Modelled antibody substitutions against a Cellvibrionales polyhydroxyalkanoic acid system protein

Target, polyhydroxyalkanoic acid system protein from Cellvibrionales (possibly one domain of it): MSSISISKSHNMSNMQLQSLVEGLGRDLQLKYGGNYQIKDNLVTYTYSGIKAQISFDKLEVNIQASLGFMMTAFKGAIEEKINLYLEEKIS
Starting antibody Fv, heavy chain (HC) and light chain (LC): VH: EVQLVESGGGLVQPDGSLRLSCAVSGYSVTSNSIWNWIRQTPGKGLEWVASVILENLALYNPSVKGRITISRDGSKNTFYLQMNSLRAEDTAVYYCAKFPMEDPEVDKMVWGQGTLVTVSS VL: DIQLTQSPSSLSASVGDRVTITCRASKSVSDDAGNYLNWYQQKPGRAPKLLIYAASNLQSGVPSRFSGSGSGTDFTLTISSLQPEDFATYYCQQLRSNPFTFGQGTKVEIK

Modelled complex:
């Protein structure tokens, strides 16, 4: 299982971050299918070939993802897309 | 039953352009699979060309960098390979293929029949 | 690029023989999660067909006489009792890193 680990610092309120990660879970499900669950400040997304956990604390937004066998080669491209998304959404 | 059918192959001149199409039936091209183009030269070499997942997250073989674009059109249930600045080494049979993201028992691997592209030299 | 070198490039064998084909990678195609190597069979005029995925998993519908093994840089495809319909060219492919290279192929001919 190949893995992605990304953290990005933020200056956002808990309310802003909660709205962001809940919206991300919904957007992922609507765009790609799969399932998401939200517990406190953690969003867990699962779909064939991708399992992701998205969380935040006072300092950072954290993304942990595991990739299925044939998705491993997309790791770099997926990391780049996640980083661009975070740069767009988090300040 | 899932089927992939290539079209758009043929003879093209060097520096020309060509768009290959892969029509998908029995499965949605927007579903969570890996959509690929793989080519095979007359000398029997298999070469991966490009893949796309999700909403156009694409990966390309460096050998075709900047000359090739893979894309999907959900309304036509088709994905494409746009080839520009064609060279003699691009002459090959081009296959489209659906690869599973994780489990080929659940999401079956399917290949098309291939379409020949010949770049005159 | 990870180069895959298959051995032998061709072979002739009789029906019933045990056939072994090797695939050697120039860098590891494995990690803690698994082995990123597939085996394909290709008959003339047809697209490749998946036989083995992740080095050792037999694709459903593929006869049990086919098996795969190995890790890291050294992988093996075995046909335990060669049948007339196994006349084909066999390819390995790594999916560890871009570009997803194939071996040069091994042509199996039935005597």
């Amino acid at each position: 299982m190949s893995s992605i680990s990304i953290s990005k610092s933020h200056n956002m309120s808990n309310m802003q971050l909660q709205s962001l990660v809940e919206g991300l879970g919904r957007d992922l499900q609507l765009k790609y299918g799969g399932n998401y669950q939200i517990k406190d400040n953690l969003v867990t997304y699962t779909y064939s070939g991708i399992k992701a956990q998205i969380s935040f604390d006072k300092l950072e937004v954290n993304i942990q993802a595991s990739l299925g066998f044939m998705m491993t080669a997309f790791k770099g491209a997926i990391e780049e897309k996640i980083n661009l998304y975070l740069e767009e959404k988090i300040s | 039953e899932v089927q992939l059918v290539e079209s758009g192959g043929g003879l093209v001149q060097p520096d020309g352009s060509l768009r290959l199409s892969c029509a998908v039936s029995g499965y949605s091209v927007t579903s969570n699979s890996i959509w690929n183009w793989i080519r095979q030269t007359p000398g029997k070499g298999l070469e991966w060309v490009a893949s796309v997942i999700l909403e156009n997250l694409a990966l390309y073989n460096p050998s075709v960098k900047g000359r090739i674009t893979i894309s999907r059109d959900g309304s036509k249930n088709t994905f494409y390979l746009q080839m520009n600045s064609l060279r003699a080494e691009d002459t090959a049979v081009y296959y489209c293929a659906k690869f599973p993201m994780e489990d080929p028992e659940v999401d079956k691997m399917v290949w098309g029949q291939g379409t020949l592209v010949t770049v005159s030299s | 690029d990870i180069q895959l070198t298959q051995s032998p490039s061709s072979l002739s064998a009789s029906v019933g023989d045990r056939v072994t084909i090797t695939c050697r990678a120039s860098k590891s195609v494995s990690d803690d999660a698994g082995n990123y190597l597939n085996w394909y069979q290709q008959k003339p005029g047809r697209a490749p067909k998946l036989l083995i995925y992740a080095a050792s998993n037999l694709q459903s519908g593929v006869p049990s006489r086919f098996s795969g093994s190995g890790s890291g840089t050294d992988f093996t495809l075995t046909i335990s009792s060669l049948q007339p319909e196994d006349f084909a060219t066999y390819y390995c492919q790594q999916l560890r890193s871009n570009p997803f290279t194939f071996g040069q192929g091994t042509k199996v001919e039935i005597k």

Every structure here is a model, and every effect on binding is a computed prediction, not a measurement. Residues are numbered sequentially along each chain, not by an antibody scheme.

The site combines two helical stretches of the target, Lys31-Tyr32 and Phe69 to Lys81, with strand residues Tyr47 and Ile50 and the loop residues Gly33, Ser48, Gly49 and Gly68. Its centre is greasy (Phe69, Met70, Met71, Phe74), while Lys31, Lys75, Glu79 and Lys81 bring charge to the edges. In the starting model, HC covers Met70, Met71 and Phe74 with Ile34, Ile53, Leu59 and the CDR-H3 residues Phe99, Pro100, Met101 and Met109. LC gathers around Phe69 with Tyr36, Asn38, Ala54 and Leu95.

Trial 1. The substitution is LC glycine 34 to glutamate, in CDR-L1. Gly34 has no lasting contact with the target. The change is predicted to be tolerated, with no real gain, so the starting design remains the incumbent. Glu34 only grazes the target's Met1 and Phe69, and neighbouring LC Ala33 loses its contact with Met1. A charged side chain probably finds little to pair with beside two nonpolar ones.

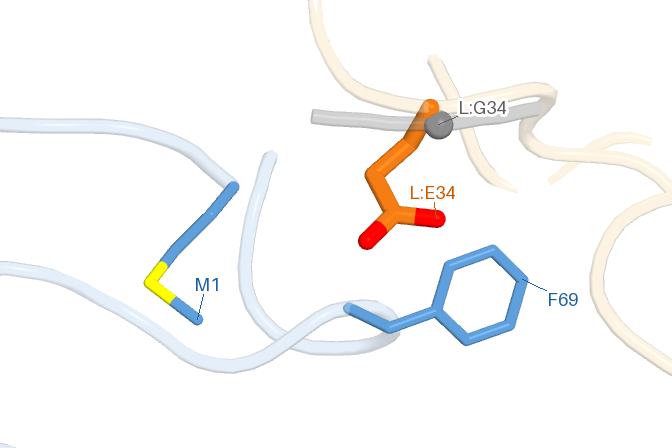
LC glycine 34 to glutamate, with the old side chain in gray, the new one in orange and target residues Met1 and Phe69 in blue. Dashes in these pictures mark polar contacts in a single prediction; the text counts only contacts that most of the models share.

Trial 2. Two substitutions come together: HC isoleucine 53 to threonine in CDR-H2, and LC leucine 95 to methionine in CDR-L3. Ile53 touches Met71 and Phe74; Leu95 touches Phe69. The pair is predicted to improve binding and becomes the incumbent. Thr53 keeps both of its contacts, while Met95 moves to Met70. HC Leu54 now reaches Met71 and Ile78, and HC Leu57 reaches Phe74, though HC Asn32 loses a hydrogen bond to the backbone of Ser48. Better nonpolar cover may be the reason, but the two changes cannot be separated.

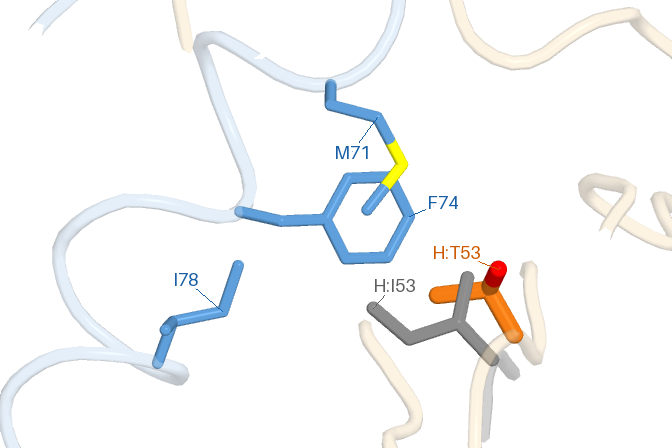
HC isoleucine 53 to threonine, with target residues Met71, Phe74 and Ile78.

Trial 3. Three substitutions are made: HC glutamate 55 to aspartate in CDR-H2, LC glycine 34 to leucine, and LC arginine 96 to serine in CDR-L3. Glu55 lies against Lys31 and Tyr32, Gly34 is idle, and Arg96 makes only marginal contact with Thr72 and Ala73. By the score the set is neither superior nor inferior, and the incumbent stays. Asp55 forms a salt bridge with Lys31, Leu34 covers Phe69, and Ser96 remains marginal. The contacts do not explain why these apparent gains bring no net benefit.

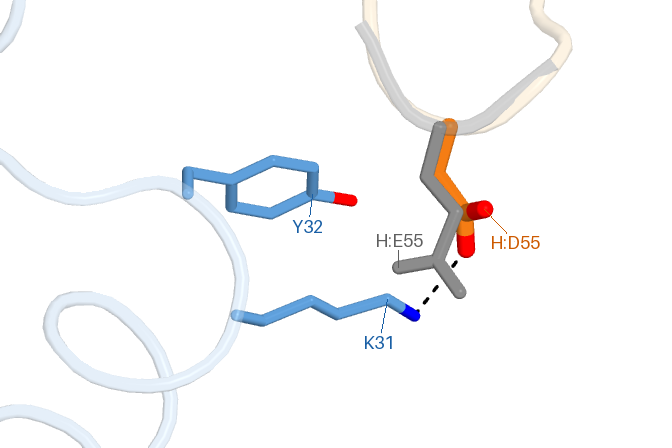
HC glutamate 55 to aspartate, with target residues Lys31 and Tyr32.

Trial 4. HC glutamate 55 to aspartate returns, now with LC proline 99 to glycine in CDR-L3. Glu55 again rests on Lys31 and Tyr32, and Pro99 makes no lasting contact. This pair is computed to be favorable and is carried forward. Asp55 again pairs with Lys31, and Gly99 gains a backbone-to-backbone hydrogen bond with Ala73. Glycine, smaller and more flexible than proline, may let the loop approach more closely, but the pairing leaves the credit shared.

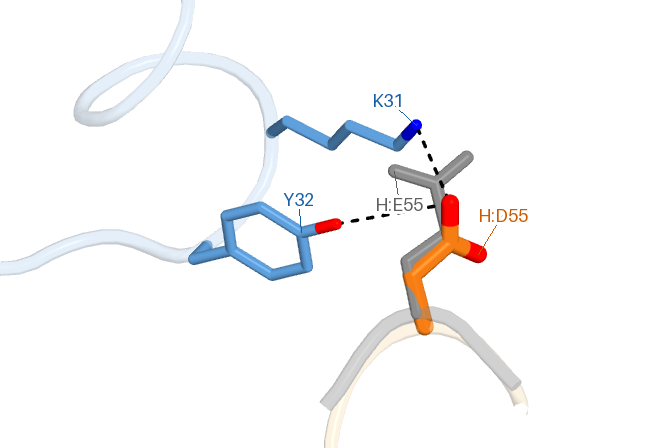
HC glutamate 55 to aspartate, as made alongside LC proline 99 to glycine, with target residues Lys31 and Tyr32.

Trial 5. The single substitution is HC threonine 53 to serine. Thr53 touches Met71 and Phe74. The outcome is level with the incumbent, which stays. Ser53 keeps both contacts, as might be expected when a small polar residue loses only a methyl group.

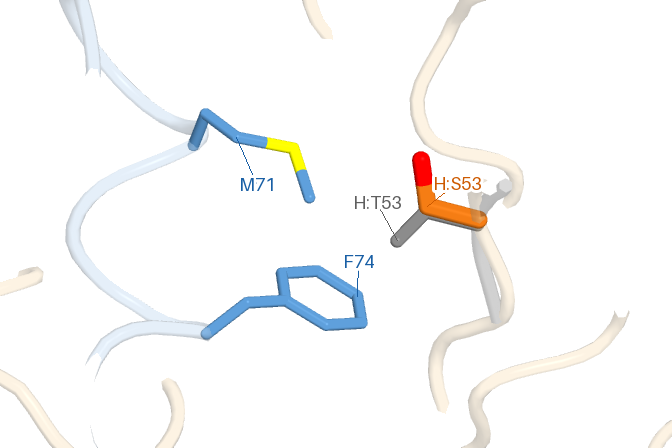
HC threonine 53 to serine, with target residues Met71 and Phe74.

Trial 6. HC methionine 101 to tyrosine, in CDR-H3, joins LC tyrosine 36 to tryptophan, in CDR-L1. Met101 touches Met71; Tyr36 contacts Ser2 and Thr72 and hydrogen-bonds to the backbone of Ser2. Together they are predicted to impair binding, and the incumbent stays. Tyr101 adds Ile50 and a backbone-to-backbone hydrogen bond with Phe69, and Trp36 touches Met1 and Thr72. Elsewhere, LC Asn38 loses Phe69 and LC Met95 loses Ala73, perhaps because the bulkier aromatics disturb their surroundings.

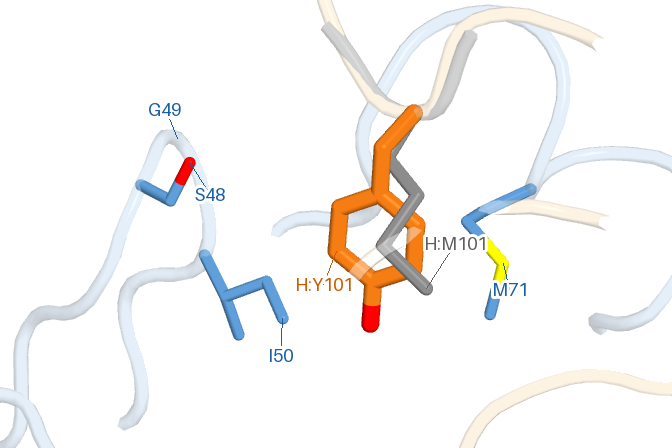
HC methionine 101 to tyrosine, with target residues Ser48, Gly49, Ile50 and Met71.

Trial 7. Three substitutions are combined: HC asparagine 32 to methionine in CDR-H1, HC methionine 101 to isoleucine, and LC serine 97 to tyrosine in CDR-L3. Asn32 contacts and hydrogen-bonds Tyr47, Met101 touches Met71, and Ser97 lies against Lys75 with backbone hydrogen bonds to Lys75 and Gly76. The set is expected neither to help nor to hurt, so the incumbent stays. Met32 spreads over Tyr32, Tyr47 and Ile50, and Ile101 keeps Met71, but Tyr97 only brushes Ala73. New nonpolar contact in HC may offset the hydrogen bonds lost in LC.

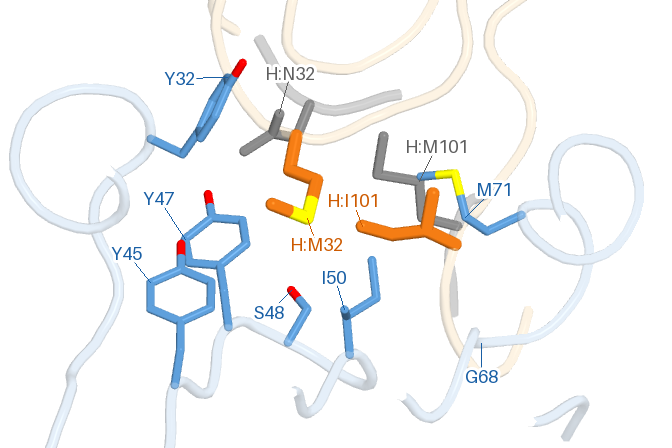
HC asparagine 32 to methionine and HC methionine 101 to isoleucine, with target residues including Tyr32, Tyr47, Ile50 and Met71.

Trial 8. LC asparagine 98 to tyrosine is tried alone in CDR-L3. Asn98 meets Ala73 through a backbone-to-backbone hydrogen bond. The substitution is predicted to be tolerated, without advantage, and the incumbent stays. Tyr98 keeps that bond, touches Gly76 and Glu80, and hydrogen-bonds to both. HC Leu57 loses Ala77 and HC Ser51 loses Phe74, which may cancel the gain.

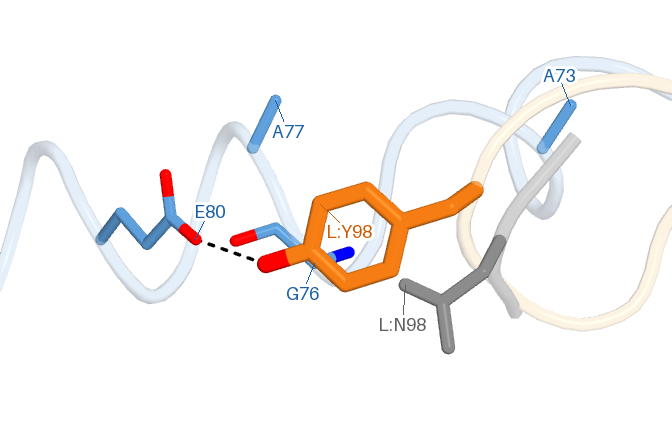
LC asparagine 98 to tyrosine, with target residues Ala73, Gly76, Ala77 and Glu80.

Trial 9. The substitution is LC serine 97 to arginine. Ser97 has its contact with Lys75 and backbone hydrogen bonds to Lys75 and Gly76. Arginine is superior by the score and enters the incumbent. Arg97 keeps those interactions and adds a salt bridge with Glu79. That opposite-charge pairing probably outweighs the nearness of Lys75, which carries the same charge as arginine.

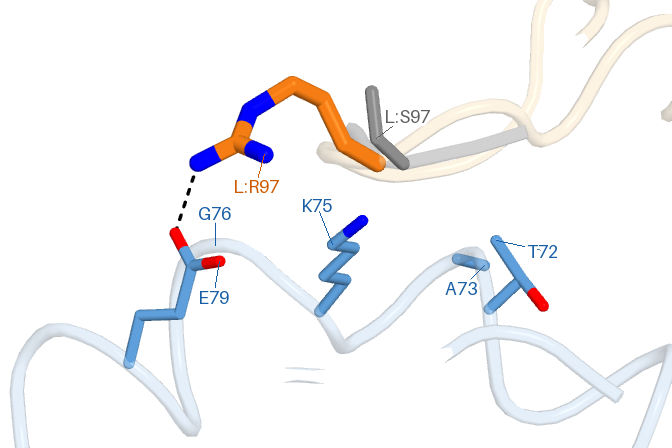
LC serine 97 to arginine, with target residues Thr72, Ala73, Lys75, Gly76 and Glu79.

Trial 10. HC leucine 57 to serine, in CDR-H2, is paired with LC arginine 97 to glutamate. Leu57 touches Phe74 and Lys81; Arg97 holds the salt bridge with Glu79 and its backbone bonds. The pair is computed to be unfavorable, and the incumbent stays. Ser57 hydrogen-bonds to Lys81 but gives up Phe74, and Glu97 merely skims Thr72 and Ala73. Placing a negative charge near Glu79 is a likely contributor, though the loss of leucine may matter too.

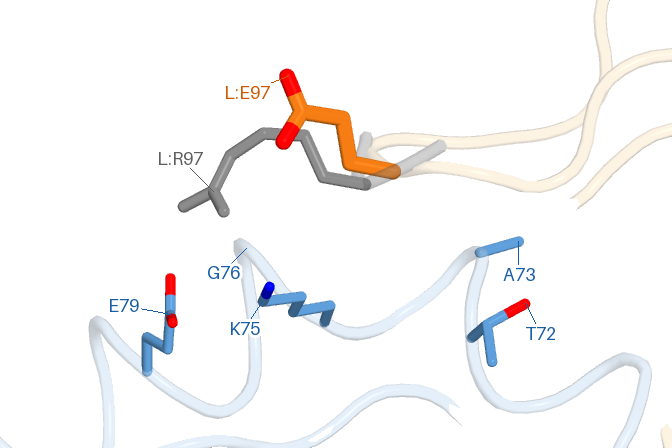
LC arginine 97 to glutamate, with target residues Thr72, Ala73, Lys75, Gly76 and Glu79.

Trial 11. HC aspartate 55 to glutamate and LC glycine 99 to serine are made together. Asp55 now touches only Tyr32, and Gly99 has its backbone bond with Ala73. The result matches the incumbent, which stays. Glu55 reaches Lys31 as well as Tyr32; Ser99 loses the backbone bond and keeps only slight contact with Ala73. Both acids suit the neighbourhood of Lys31, which may help balance the loss at position 99.

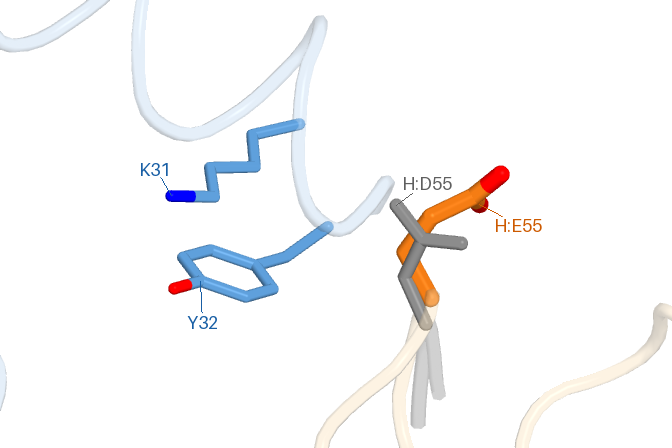
HC aspartate 55 to glutamate, with target residues Lys31 and Tyr32.

Trial 12. HC leucine 57 to aspartate is joined by LC alanine 54 to methionine in CDR-L2. Leu57 touches Phe74 and Lys81, while Ala54 has no lasting contact. The pair is predicted to be tolerated but no better, and the incumbent stays. Asp57 exchanges Phe74 for a salt bridge with Lys81, and Met54 covers Phe69. A charge pair gained for nonpolar contact lost could plausibly leave the balance unchanged.

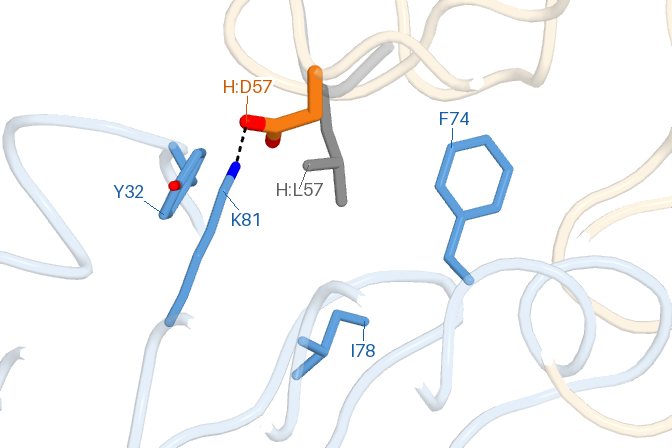
HC leucine 57 to aspartate, with target residues Tyr32, Phe74, Ile78 and Lys81.

Trial 13. Three substitutions arrive at once: HC alanine 58 to proline in CDR-H2, LC glycine 34 to asparagine, and LC arginine 96 to tyrosine. Ala58 and Gly34 have no lasting contacts, and Arg96 sits near the like-charged Lys75. The set is predicted to be advantageous and becomes the incumbent. Pro58 still touches nothing, Asn34 covers Phe69, and Tyr96 stays marginal to Thr72 and Lys75. HC Asp55 gains hydrogen bonds with Tyr32 and Tyr47. Removing a positive charge near Lys75 may help, but no single change can be credited.

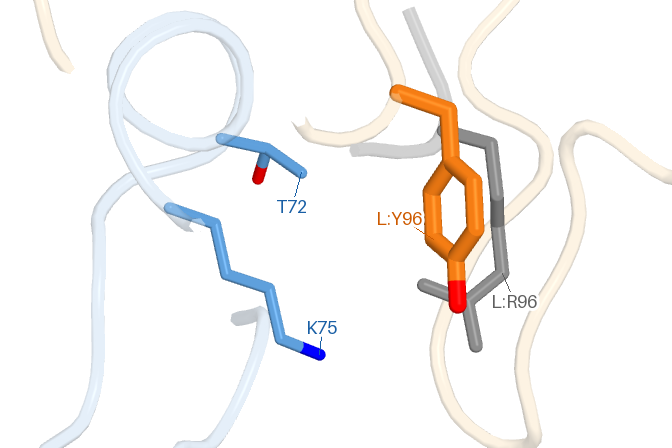
LC arginine 96 to tyrosine, with target residues Thr72 and Lys75.

Trial 14. LC alanine 33 to aspartate, in CDR-L1, accompanies LC arginine 97 to aspartate. Ala33 grazes Met1; Arg97 bridges to Glu79 and makes backbone hydrogen bonds with Thr72, Lys75 and Gly76. Together they are expected to hurt, and the incumbent stays. Asp33 touches Met1 more firmly, but Asp97 keeps only a side-chain hydrogen bond to the backbone of Gly76. Losing the positive charge opposite Glu79 is the likelier problem.

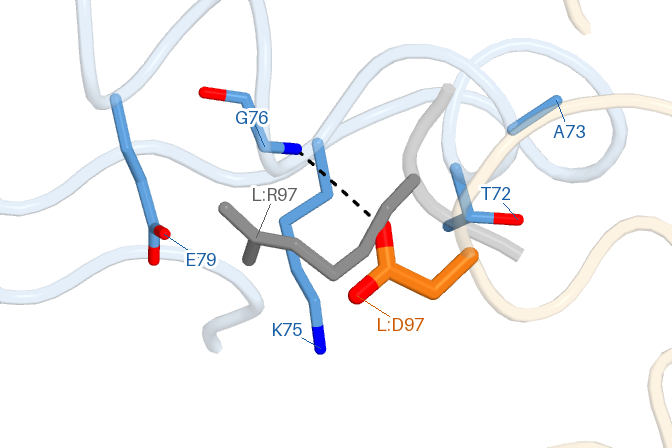
LC arginine 97 to aspartate, with target residues Thr72, Ala73, Lys75, Gly76 and Glu79.

Trial 15. HC leucine 54 to glutamine, in CDR-H2, stands alone. Leu54 lies against Tyr32, Tyr47 and Met71. Glutamine is inferior by the score, and the incumbent stays. Gln54 has only faint contact with Tyr47 and Ser48, and HC Asp55 loses its backbone bond with Tyr32. A polar side chain probably suits this largely nonpolar pocket less well.

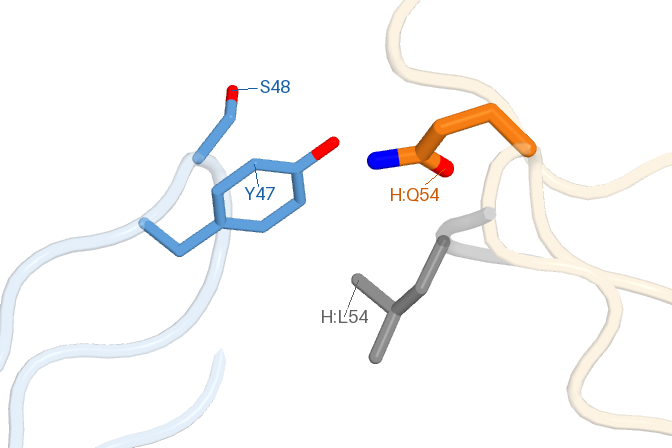
HC leucine 54 to glutamine, with the old binder laid onto the new pose and target residues Tyr47 and Ser48.

Trial 16. LC methionine 95 to asparagine is also a single substitution. Met95 touches Phe69, Met70 and Ala73, with a backbone-to-backbone hydrogen bond to Ala73. Asparagine is predicted to improve binding and is carried forward. Asn95 keeps Phe69 and the Ala73 bond, and adds hydrogen bonds to Thr72 and to the backbone of Phe69. Its polar side chain probably satisfies polar groups that methionine cannot.

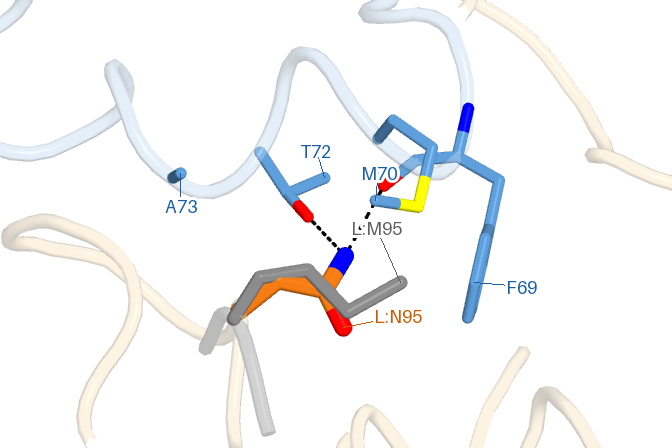
LC methionine 95 to asparagine, with target residues Phe69, Met70, Thr72 and Ala73.

Trial 17. LC arginine 97 to aspartate is combined with LC glycine 99 to serine. Arg97 touches Lys75 and bridges to Glu79; Gly99 holds its backbone bond with Ala73. The pair is predicted to be severely damaging, and the incumbent stays. Asp97 makes no lasting contact, and Ser99 only skirts Ala73. Loss of the charge pair and of a backbone bond may add up, though their shares are unknown.

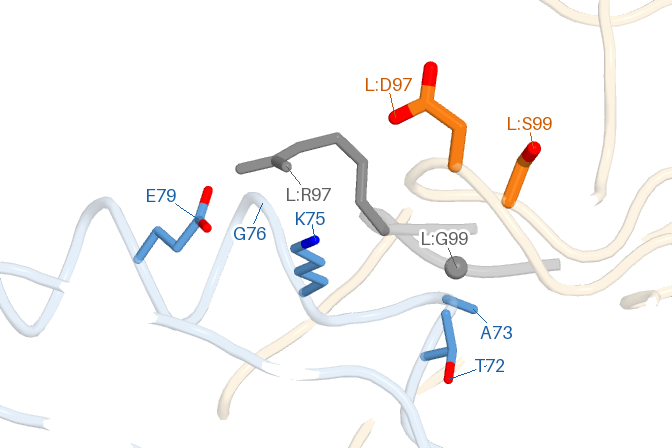
LC arginine 97 to aspartate and LC glycine 99 to serine, with target residues Thr72, Ala73, Lys75, Gly76 and Glu79.

Trial 18. Three substitutions are made: HC leucine 59 to asparagine in CDR-H2, HC methionine 101 to histidine, and LC tyrosine 36 to leucine. Leu59 touches Phe74; Met101 touches Ser48, Gly49 and Met71, with backbone bonds to Met70 and Met71; Tyr36 covers Phe69 and Thr72. The set is predicted to impair binding, and the incumbent stays. Asn59 keeps Phe74, His101 gains a hydrogen bond to Ser48 but loses the backbone bonds, and Leu36 loses Phe69. More polar HC side chains and a lost aromatic may all contribute.

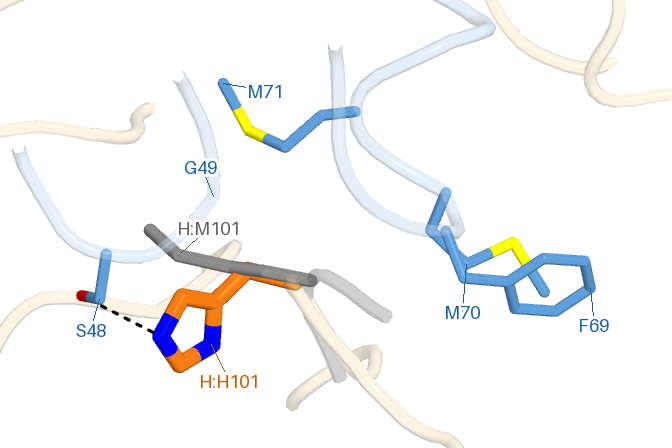
HC methionine 101 to histidine, with target residues Ser48, Gly49, Phe69, Met70 and Met71.

The best design overall is therefore the one from trial 16, far superior to the start by the score and modelled with a confident interface.

Final antibody Fv, HC and LC: VH: EVQLVESGGGLVQPDGSLRLSCAVSGYSVTSNSIWNWIRQTPGKGLEWVASVTLDNLPLYNPSVKGRITISRDGSKNTFYLQMNSLRAEDTAVYYCAKFPMEDPEVDKMVWGQGTLVTVSS VL: DIQLTQSPSSLSASVGDRVTITCRASKSVSDDANNYLNWYQQKPGRAPKLLIYAASNLQSGVPSRFSGSGSGTDFTLTISSLQPEDFATYYCQQNYRNGFTFGQGTKVEIK

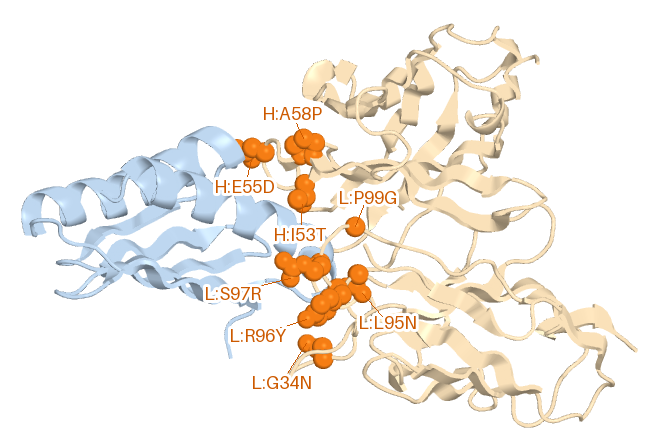
The whole final complex, with the target in pale blue, the binder in pale orange and the side chains that differ from the start as orange spheres.

What this target wants, as far as the predictions favor anything, is a nonpolar HC centre framed by well-placed polar and charged LC contacts. The clearest HC lesson is Leu54: glutamine alone is unfavorable there, so a nonpolar side chain facing Tyr32, Tyr47 and Met71 is favored. Position 53 accepts threonine or serine. At 55 an acid suits the surroundings of Lys31 and Tyr32, with no clear choice between aspartate and glutamate. Leucine at 57 is not strictly required, since aspartate is tolerated in combination. Met101 remains the safest choice: isoleucine passes within a neutral set, while tyrosine and histidine appear only in losing ones.

On LC, arginine 97 is favored for its pairing with Glu79, and acids there should be avoided: all three trials that introduce one lose, though each carries a second change. Asparagine 95 is favored on its own evidence, for its hydrogen bonds around Phe69 and Thr72. Glycine 99 is a sensible default for its backbone bond with Ala73, but serine has been tested only in pairs. Tyr36 also looks worth keeping, because tryptophan and leucine both occur in losing sets. The benefits of asparagine 34, tyrosine 96 and HC proline 58 remain unresolved, as they arrived together.